# Fitting a minibinder to a Paenibacillaceae recombinase

The binder covers a mostly helical surface of a recombinase family protein from Paenibacillaceae, where hydrophobic side chains alternate with charged and polar ones. It is a 79-residue minibinder with two helices, the second making most of the contacts. Everything said here about structure and binding comes from computer prediction, not measurement.

Target sequence: MARLGYIRCRRKQDIEEFKVVSHAEKLFIDLINEIGETGGKELKEMMNTLSLSDTLVLRSLSEVADNVSDLRLFLSTIRNLNVELVLLDSRNKRFLTDDSFETLSFIFDFVEEKQRIAEIRLRKIGRKLLLYPTDFLKVYGEYKSGAYNSNDAAKLLGINAHRFRELVRTFEA

Starting binder: MSEEERKILEKMLEKLKQLEEKADKNEEELEKLEKENEKSGNEENKEEMKKLYKELIEIFKEMKEVIKKLMEIIERMAQ

Predicted complex (target, then binder):
Amino acid sequence: MARLGYIRCRRKQDIEEFKVVSHAEKLFIDLINEIGETGGKELKEMMNTLSLSDTLVLRSLSEVADNVSDLRLFLSTIRNLNVELVLLDSRNKRFLTDDSFETLSFIFDFVEEKQRIAEIRLRKIGRKLLLYPTDFLKVYGEYKSGAYNSNDAAKLLGINAHRFRELVRTFEA
Amino acid sequence: MSEEERKILEKMLEKLKQLEEKADKNEEELEKLEKENEKSGNEENKEEMKKLYKELIEIFKEMKEVIKKLMEIIERMAQ
Repeated sequence: MARLGYIRCRRKQDIEEFKVVSHAEKLFIDLINEIGETGGKELKEMMNTLSLSDTLVLRSLSEVADNVSDLRLFLSTIRNLNVELVLLDSRNKRFLTDDSFETLSFIFDFVEEKQRIAEIRLRKIGRKLLLYPTDFLKVYGEYKSGAYNSNDAAKLLGINAHRFRELVRTFEA
Repeated sequence: MSEEERKILEKMLEKLKQLEEKADKNEEELEKLEKENEKSGNEENKEEMKKLYKELIEIFKEMKEVIKKLMEIIERMAQ
């Protein structure tokens, strides 16, 4: 039985705050851009790591599903593994697997968040929005430890140095 | 639960599933258009994307209304 945490976030501060409040033994992080897009694969790795009777800490269900069909599949997986689901942004901090009212409540909150995201995307149509490179967190950590300079870090990520410094500024803001 | 309430519940669950499918199809089309726009900055795609996002927002609003009514029915049954 392990306590896992998963977060989709844009800023370093989000990760630091989540580490404190989640008390997770292992943390899976996907970096998102301004409209919530990610090229990361940590969600899949987290799901592959889940085991029977684990605890999974999330901020909200919108971070683990892109649509209601995916949400229903996620909830089914959690139920089948008897995983204790902790939602930090919800008054319902436990998931009760057999309560259809609570399931509908989760779906309602999920759809509300999806609506909010769609409203943001509507306002930002036509803007160029770049994803964090897949290995950004790994390379960033090594860069901050002094293993290499920003030019080396950018090369490892397949982007130019100006783009890397932009991403660091965004991540650290 | 009365027979009338059960029929209403079943109809609303079916409606919710239909809205879910409609939202999924809309999101798939938006993803396709977003990929096309990364190469060209096409203004025609921008207007179609705006239309699809507006439709998607309305689908989500309708889903929330259906879910609220479902939750009200279930809550009444628990009393």

Each variant is compared with the parent sequence, the best design so far. Substitutions are always in the binder, and the residues they touch belong to the target.

## 1. Positions 20, 60 and 61

Binder Glu20 touches target Val68 and pairs with Arg72, Phe60 rests on Val111, Lys114 and Gln115, and Lys61 meets Gln115. With aspartate in place of Glu20, tyrosine in place of Phe60 and glutamine in place of Lys61, could you say whether the binder attaches better?

No, it is predicted to attach about as before. Tyr60 keeps the ring's contacts and Gln61 hydrogen-bonds to Gln115, perhaps offsetting lost salt bridges to Arg72 and Lys114. The parent sequence stays.

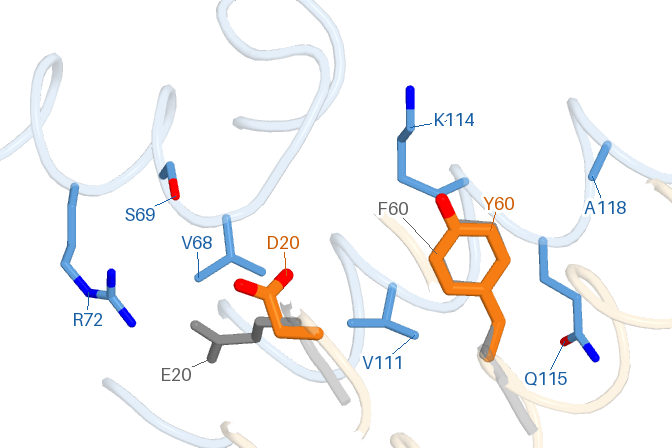
Tyr60 and Asp20 near target Val68, Arg72, Val111 and Lys114, with old side chains gray, new ones orange and target residues blue. Dashes in these pictures mark polar contacts in a single prediction; a bond that most other predictions lack is treated as absent in the text.

## 2. Positions 49, 67 and 71

Met49 touches target Ile125, Ile67 lies against Leu104, Ile107 and Phe108, and Met71 covers Phe101, Leu104 and Ser105. True or false: isoleucine in place of Met49, lysine in place of Ile67 and glycine in place of Met71 change binding very little.

False; predicted binding deteriorates. Ile49 still reaches Ile125, but Lys67 retains only Phe108 and Gly71 has no lasting contact. Stripping hydrophobic cover from this patch probably costs the most.

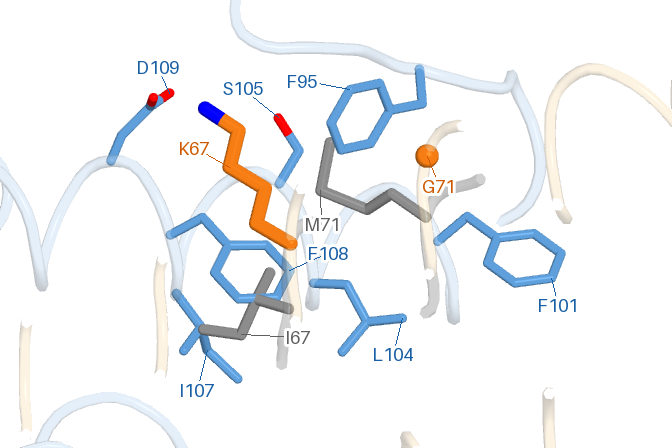
Lys67 and Gly71 with target Phe101, Leu104, Ile107 and Phe108.

## 3. Positions 16, 63 and 67

Leu16 grazes target Arg72 and Leu104, Met63 contacts Val68 and Val111, and Ile67 sits on the Leu104 patch. Before I order it, does a variant with phenylalanine in place of Leu16, serine in place of Met63 and lysine in place of Ile67 bind better or worse?

Worse; modelled binding drops. Phe16 takes over Leu104, Ile107 and Phe108, Ser63 hardly reaches the target, and Lys67 forms salt bridges with Asp109 and Glu112. These additions apparently cannot replace the original packing.

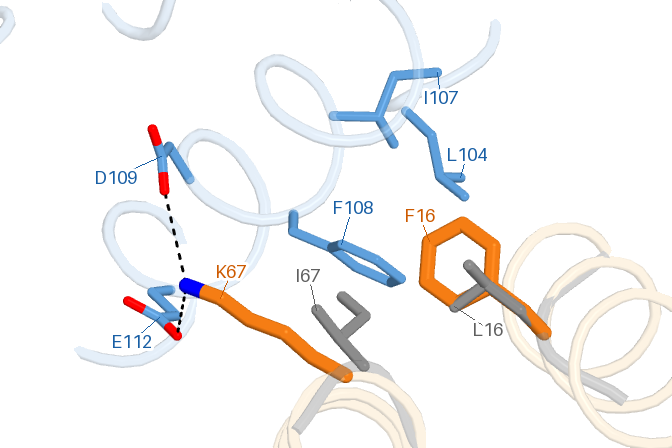
Lys67 and Phe16 near target Leu104, Phe108, Asp109 and Glu112, with the old binder overlaid on the new pose.

## 4. Positions 49, 60 and 70

Met49 meets target Ile125, Phe60 the site around Val111, and Leu70 touches Leu104. Do arginine in place of Met49, tyrosine in place of Phe60 and arginine in place of Leu70 improve recognition?

No; computed recognition is essentially unaffected. All three keep their partners, plausibly because arginine's hydrocarbon stem can pack while its charge stays in water.

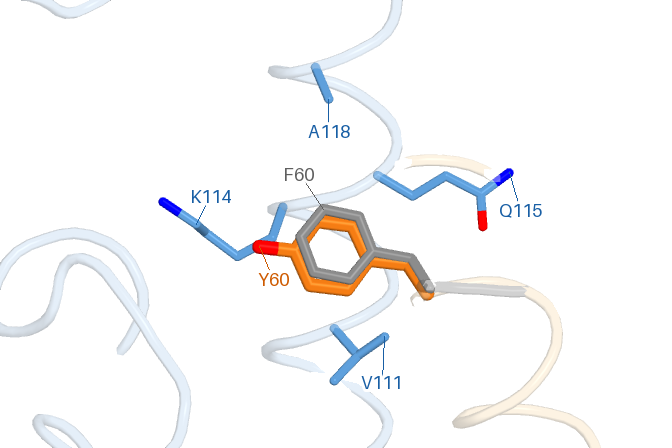
Tyr60 beside target Val111, Lys114, Gln115 and Ala118.

## 5. Positions 50, 70 and 71

Lys50 lies along target Leu122 and Ile125, while Leu70 and Met71 share Leu104. Are leucine in place of Lys50, tryptophan in place of Leu70 and tyrosine in place of Met71 likely to strengthen binding?

No, they are predicted to weaken it. Their contacts persist, and Tyr71 adds a hydrogen bond to the Ser105 backbone, though the binder's Glu27 loses Lys114. Two bulky rings may fit less comfortably here.

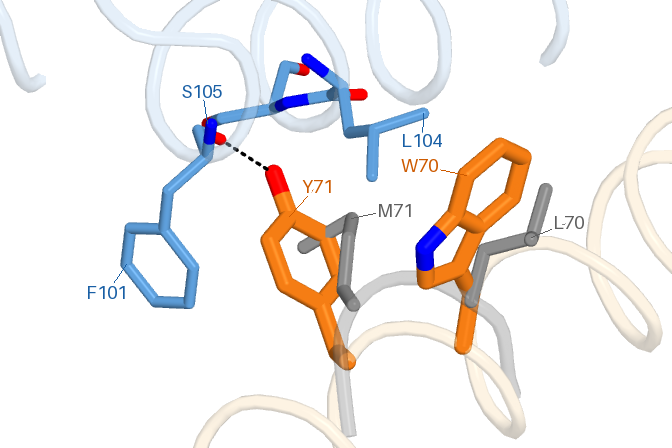
Tyr71 and Trp70 against target Phe101, Leu104 and Ser105.

## 6. Positions 20, 53 and 57

Glu20 pairs with target Arg72, Tyr53 spans Ala118, Arg121, Leu122 and Ile125, and Ile57 touches Ala118 and Glu119. Does the binder attach better with leucine in place of Glu20, tryptophan in place of Tyr53 and asparagine in place of Ile57?

No, it is predicted to attach far less well, and no reliable arrangement emerges. Losing a charge, enlarging a well-seated ring and making a hydrophobic contact polar could each contribute.

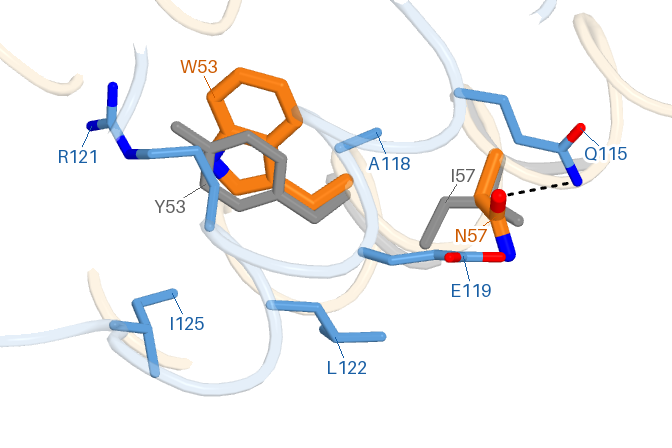
Trp53 and Asn57 with target Ala118, Glu119, Arg121 and Leu122.

## 7. Positions 34, 49 and 68

Glu34 sits near the like charge of target Glu37, Met49 touches Ile125, and Lys68 touches Phe108. True or false: arginine in place of Glu34, alanine in place of Met49 and phenylalanine in place of Lys68 make little difference.

True, in the prediction. Each new side chain only brushes the old partner. These contacts seem peripheral, although relieved repulsion could mask small losses.

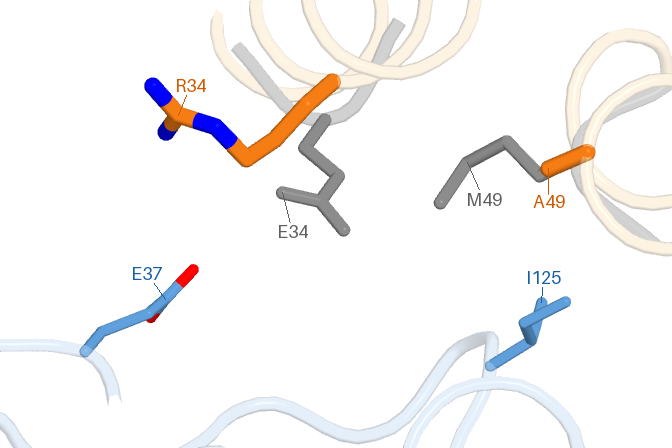
Arg34 and Ala49 near target Glu37 and Ile125.

## 8. Positions 42, 50 and 60

Asn42, in the binder's loop, has no regular partner; Lys50 touches target Leu122 and Ile125, and Phe60 the Val111 site. Should I expect better or worse binding from serine in place of Asn42, aspartate in place of Lys50 and tyrosine in place of Phe60?

Neither; predicted binding is about the same. Ser42 stays free and Tyr60 keeps its partners. The shorter Asp50 loses Ile125 and the binder's Glu27 loses Lys114, suggesting neither contact is essential.

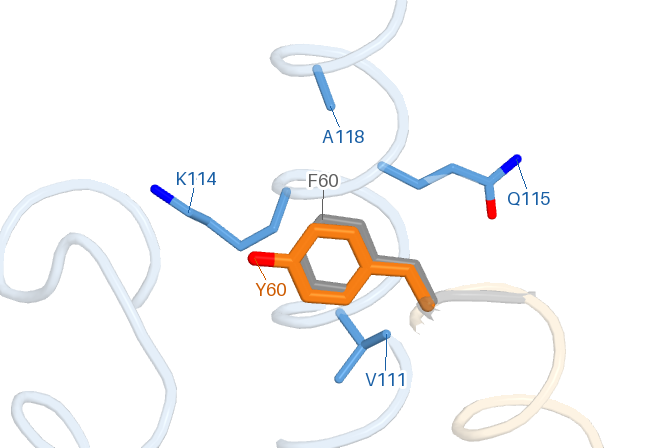
Tyr60 with target Val111, Lys114, Gln115 and Ala118.

## 9. Positions 27, 46 and 68

Glu27 forms a salt bridge with target Lys114, Lys46 touches Ile125 and Gly126, and Lys68 meets Phe108. Do proline in place of Glu27, alanine in place of Lys46 and arginine in place of Lys68 improve recognition?

No, predicted recognition worsens greatly, leaving the binder's placement uncertain. Proline may disrupt the first helix, but its effect cannot be separated from the others.

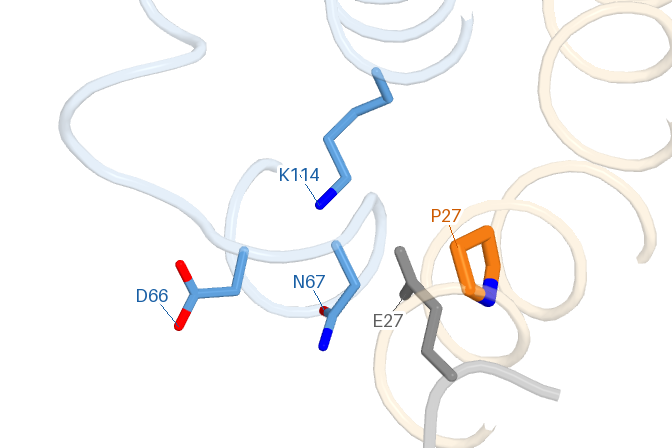
Pro27 near target Asp66, Asn67 and Lys114, with the variant overlaid on the earlier pose.

## 10. Positions 16, 46 and 57

Leu16 skims target Arg72 and Leu104, Lys46 meets Ile125 and Gly126, and Ile57 covers Ala118 and Glu119. Are tyrosine in place of Leu16, arginine in place of Lys46 and tyrosine in place of Ile57 likely to strengthen binding?

No, the model points to weaker binding. Tyr16 makes only glancing contacts, Arg46 keeps just Ile125, and Tyr57 trades Ala118 for Gln115. The space over that small alanine may suit a compact side chain.

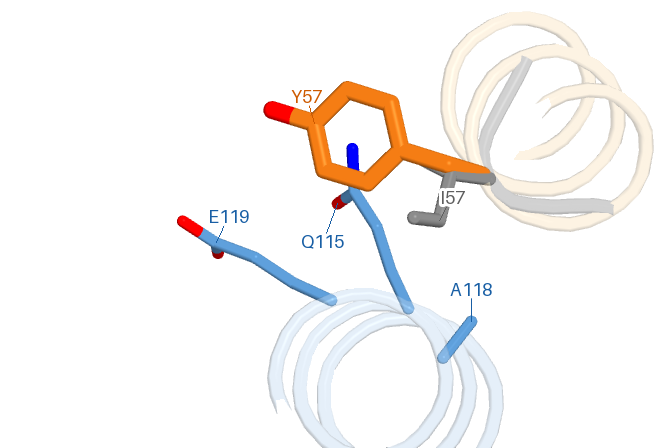
Tyr57 near target Gln115, Ala118 and Glu119, with the old binder overlaid on the new pose.

## 11. Positions 20, 57 and 68

Glu20 contacts target Val68 and Arg72, Ile57 contacts Ala118 and Glu119, and Lys68 contacts Phe108. Could you say whether attachment improves with tyrosine in place of Glu20, glutamate in place of Ile57 and leucine in place of Lys68?

No, predicted attachment is much poorer, with no trustworthy bound structure. Glu57 would put negative charge beside Glu119, and Tyr20 cannot form the Arg72 salt bridge; either might matter.

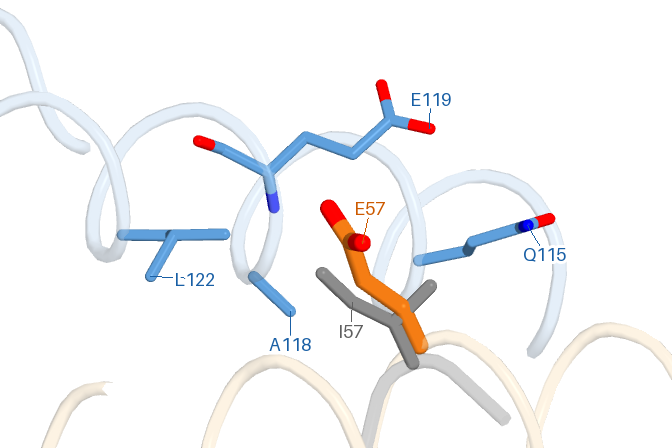
Glu57 with target Gln115, Ala118, Glu119 and Leu122.

## 12. Positions 27, 67 and 68

Glu27 pairs with target Lys114, while Ile67 and Lys68 share Phe108. True or false: arginine in place of Glu27, asparagine in place of Ile67 and arginine in place of Lys68 leave binding nearly unchanged.

False; computed binding deteriorates sharply, and the binder cannot be placed with confidence. Arg27 may repel Lys114, and Asn67 would face a hydrophobic patch. Arg68, shared with variant 9, also remains suspect.

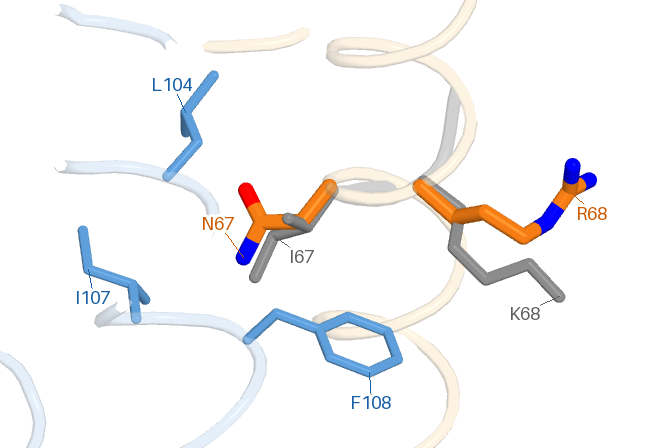
Asn67 and Arg68 near target Leu104, Ile107 and Phe108, with the variant overlaid on the earlier pose.

## 13. Positions 13, 20 and 67

Leu13 has no consistent contact, Glu20 meets target Val68 and Arg72, and Ile67 touches Leu104, Ile107 and Phe108. If I order asparagine in place of Leu13, aspartate in place of Glu20 and valine in place of Ile67, is binding better or worse?

Better; predicted binding improves, and this becomes the parent sequence. Asn13 hydrogen-bonds to Arg72, Asp20 to the backbone of Val68 and Ser69, and the binder's Asp24 to target Asn67. Val67 keeps Leu104 and Phe108. Asp20 makes no such bonds in variant 1, so the gain probably depends on the combination.

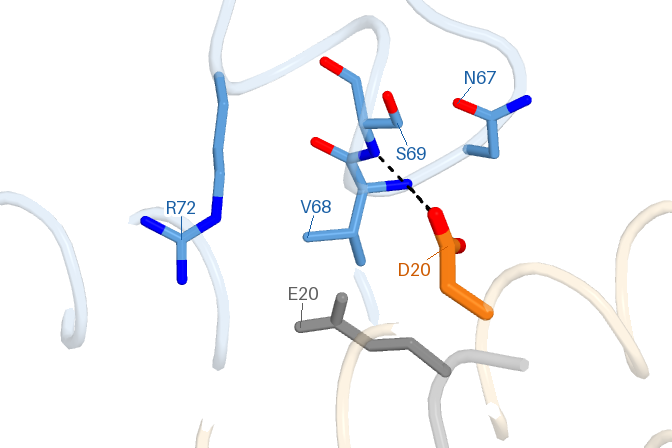
Asp20 beside target Asn67, Val68, Ser69 and Arg72.

## 14. Positions 50, 64 and 71

Lys50 touches target Leu122 and Ile125, and Met71 the Phe101 patch; Lys64 lies across Phe108, Val111 and Glu112 and hydrogen-bonds to Gln115. Do aspartate in place of Lys50, leucine in place of Lys64 and phenylalanine in place of Met71 improve recognition?

No, modelled recognition worsens. Asp50 loses Ile125, and Leu64 packs but cannot hydrogen-bond to Gln115. Phe71 adds Phe108, yet the binder's Val67 loses Leu104, perhaps displaced by the ring.

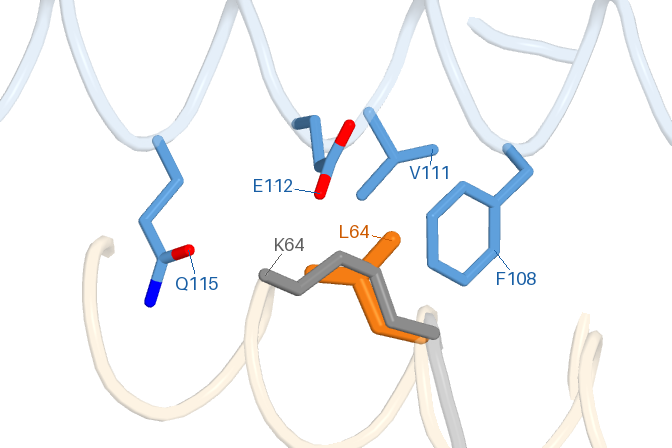
Leu64 against target Phe108, Val111, Glu112 and Gln115.

## 15. Positions 60, 74 and 75

Phe60 occupies the target's Val111 site, Ile74 now only grazes Ser100, Phe101 and Leu104, and Glu75 grazes Phe101. Are tyrosine in place of Phe60, glutamine in place of Ile74 and arginine in place of Glu75 likely to strengthen binding?

Yes, the prediction is for stronger binding, and all three join the parent sequence. Gln74 settles against Ser100 and Leu104, and Arg75 against Phe101. Since Tyr60 keeps the same contacts and appears in three neutral variants, this fuller coverage is the likelier cause.

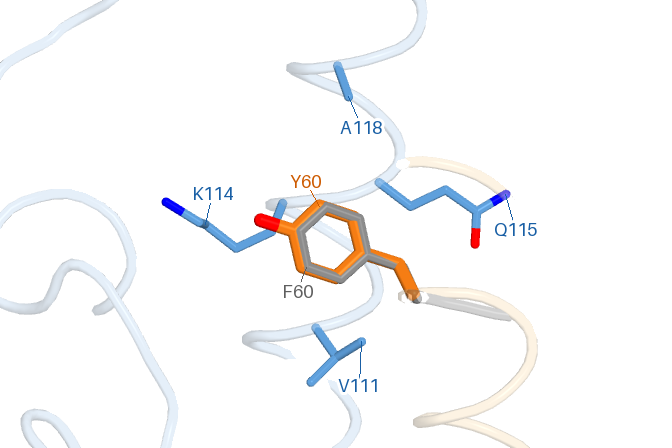
Tyr60 among target Val111, Lys114, Gln115 and Ala118.

## 16. Positions 46, 50 and 71

Lys46 and Lys50 both reach target Ile125, and Met71 covers Phe101, Leu104 and Ser105. Does the binder attach better with glutamate in place of Lys46, aspartate in place of Lys50 and phenylalanine in place of Met71?

No, it is expected to attach less well. Glu46 and Phe71 keep their partners, and Asp50 retains only Leu122. Variant 8 tolerates that loss, so the contacts offer little explanation, though a ring at 71 again accompanies a decline.

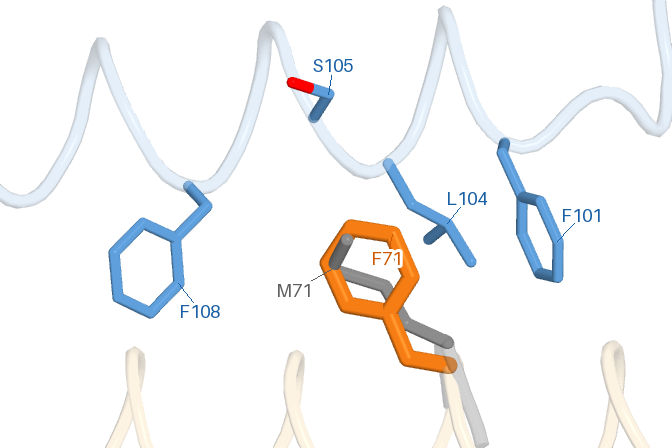
Phe71 with target Phe101, Leu104, Ser105 and Phe108.

## 17. Positions 13, 46 and 60

Asn13 now just brushes target Arg72, Lys46 touches Ile125, and Tyr60 rests on Val111, Lys114 and Gln115. True or false: isoleucine in place of Asn13, asparagine in place of Lys46 and arginine in place of Tyr60 hardly affect binding.

False; predicted binding falls steeply. Ile13 makes no stable contact, while Asn46 and Arg60 keep their neighbours. Arg60, however, brings positive charge beside Lys114, which loses its salt bridge to the binder's Glu27. That mismatch is a plausible cause.

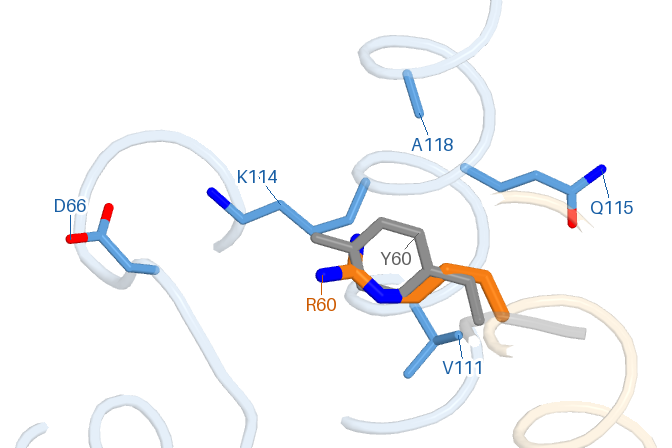
Arg60 near target Asp66, Val111, Lys114 and Gln115.

## 18. Positions 20, 38 and 53

Asp20 bonds to the target backbone, Glu38 touches Leu131 and pairs with Arg163, and Tyr53 spans Ala118, Arg121, Leu122 and Ile125. Would I get better or worse binding by ordering serine in place of Asp20, tyrosine in place of Glu38 and glutamate in place of Tyr53?

Worse; computed binding drops. Ser20 and Tyr38 scarcely engage the target. Glu53 gains a salt bridge to Arg121 but loses Ala118 and Ile125. The new bridge apparently cannot repay losses at three sites.

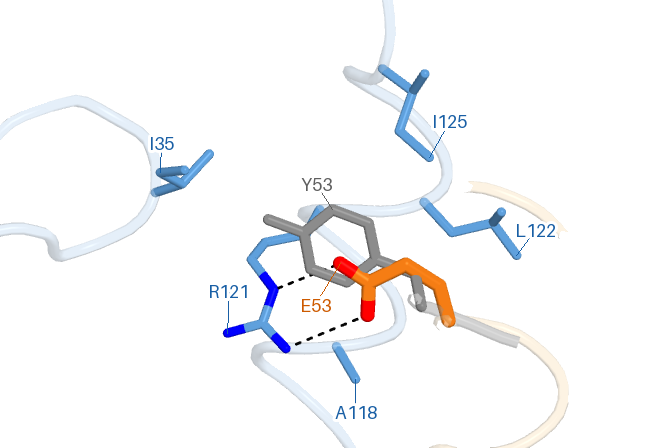
Glu53 with target Ala118, Arg121, Leu122 and Ile125.

## Which design comes out ahead?

Variant 15 is the best overall, with a confidently modelled interface and far better predicted binding than the starting design. It carries Asn13, Asp20, Tyr60, Val67, Gln74 and Arg75.

Final binder: MSEEERKILEKMNEKLKQLDEKADKNEEELEKLEKENEKSGNEENKEEMKKLYKELIEIYKEMKEVVKKLMEIQRRMAQ

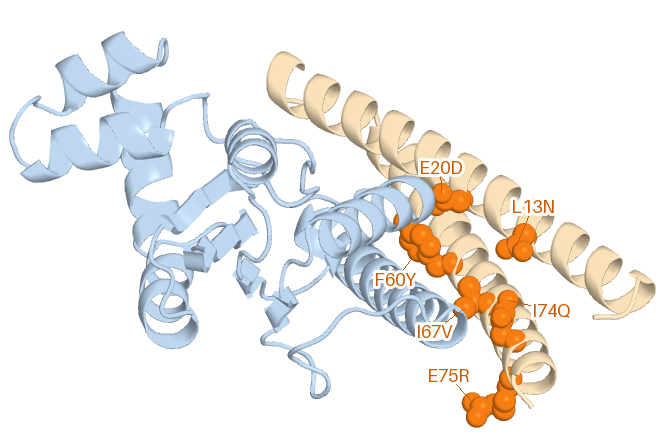
The final complex, with the target pale blue, the binder pale orange and side chains that differ from the start as orange spheres.

## What does this target want from a binder?

The predictions favor a hydrophobic stripe along the binder's second helix: tyrosine at 53 over target Leu122 and Ile125, isoleucine at 57 over Ala118, phenylalanine or tyrosine at 60 over Val111, a small branched side chain at 67 against Leu104 and Phe108, and flexible methionine at 71 over Phe101.

Around that stripe they favor polar side chains that pack or hydrogen-bond: lysine at 64, glutamine at 74, arginine at 75, and aspartate at 20 against the target's Val68 and Ser69 backbone. Glutamates at 27 and 38 complement target Lys114 and Arg163. Position 49 appears tolerant.

They disfavor polar or charged residues at 57 and 67, arginine at 60, rings or glycine at 71, large hydrophobic residues at 20, and proline or arginine at 27. Because every variant combines substitutions, each of these preferences remains an inference.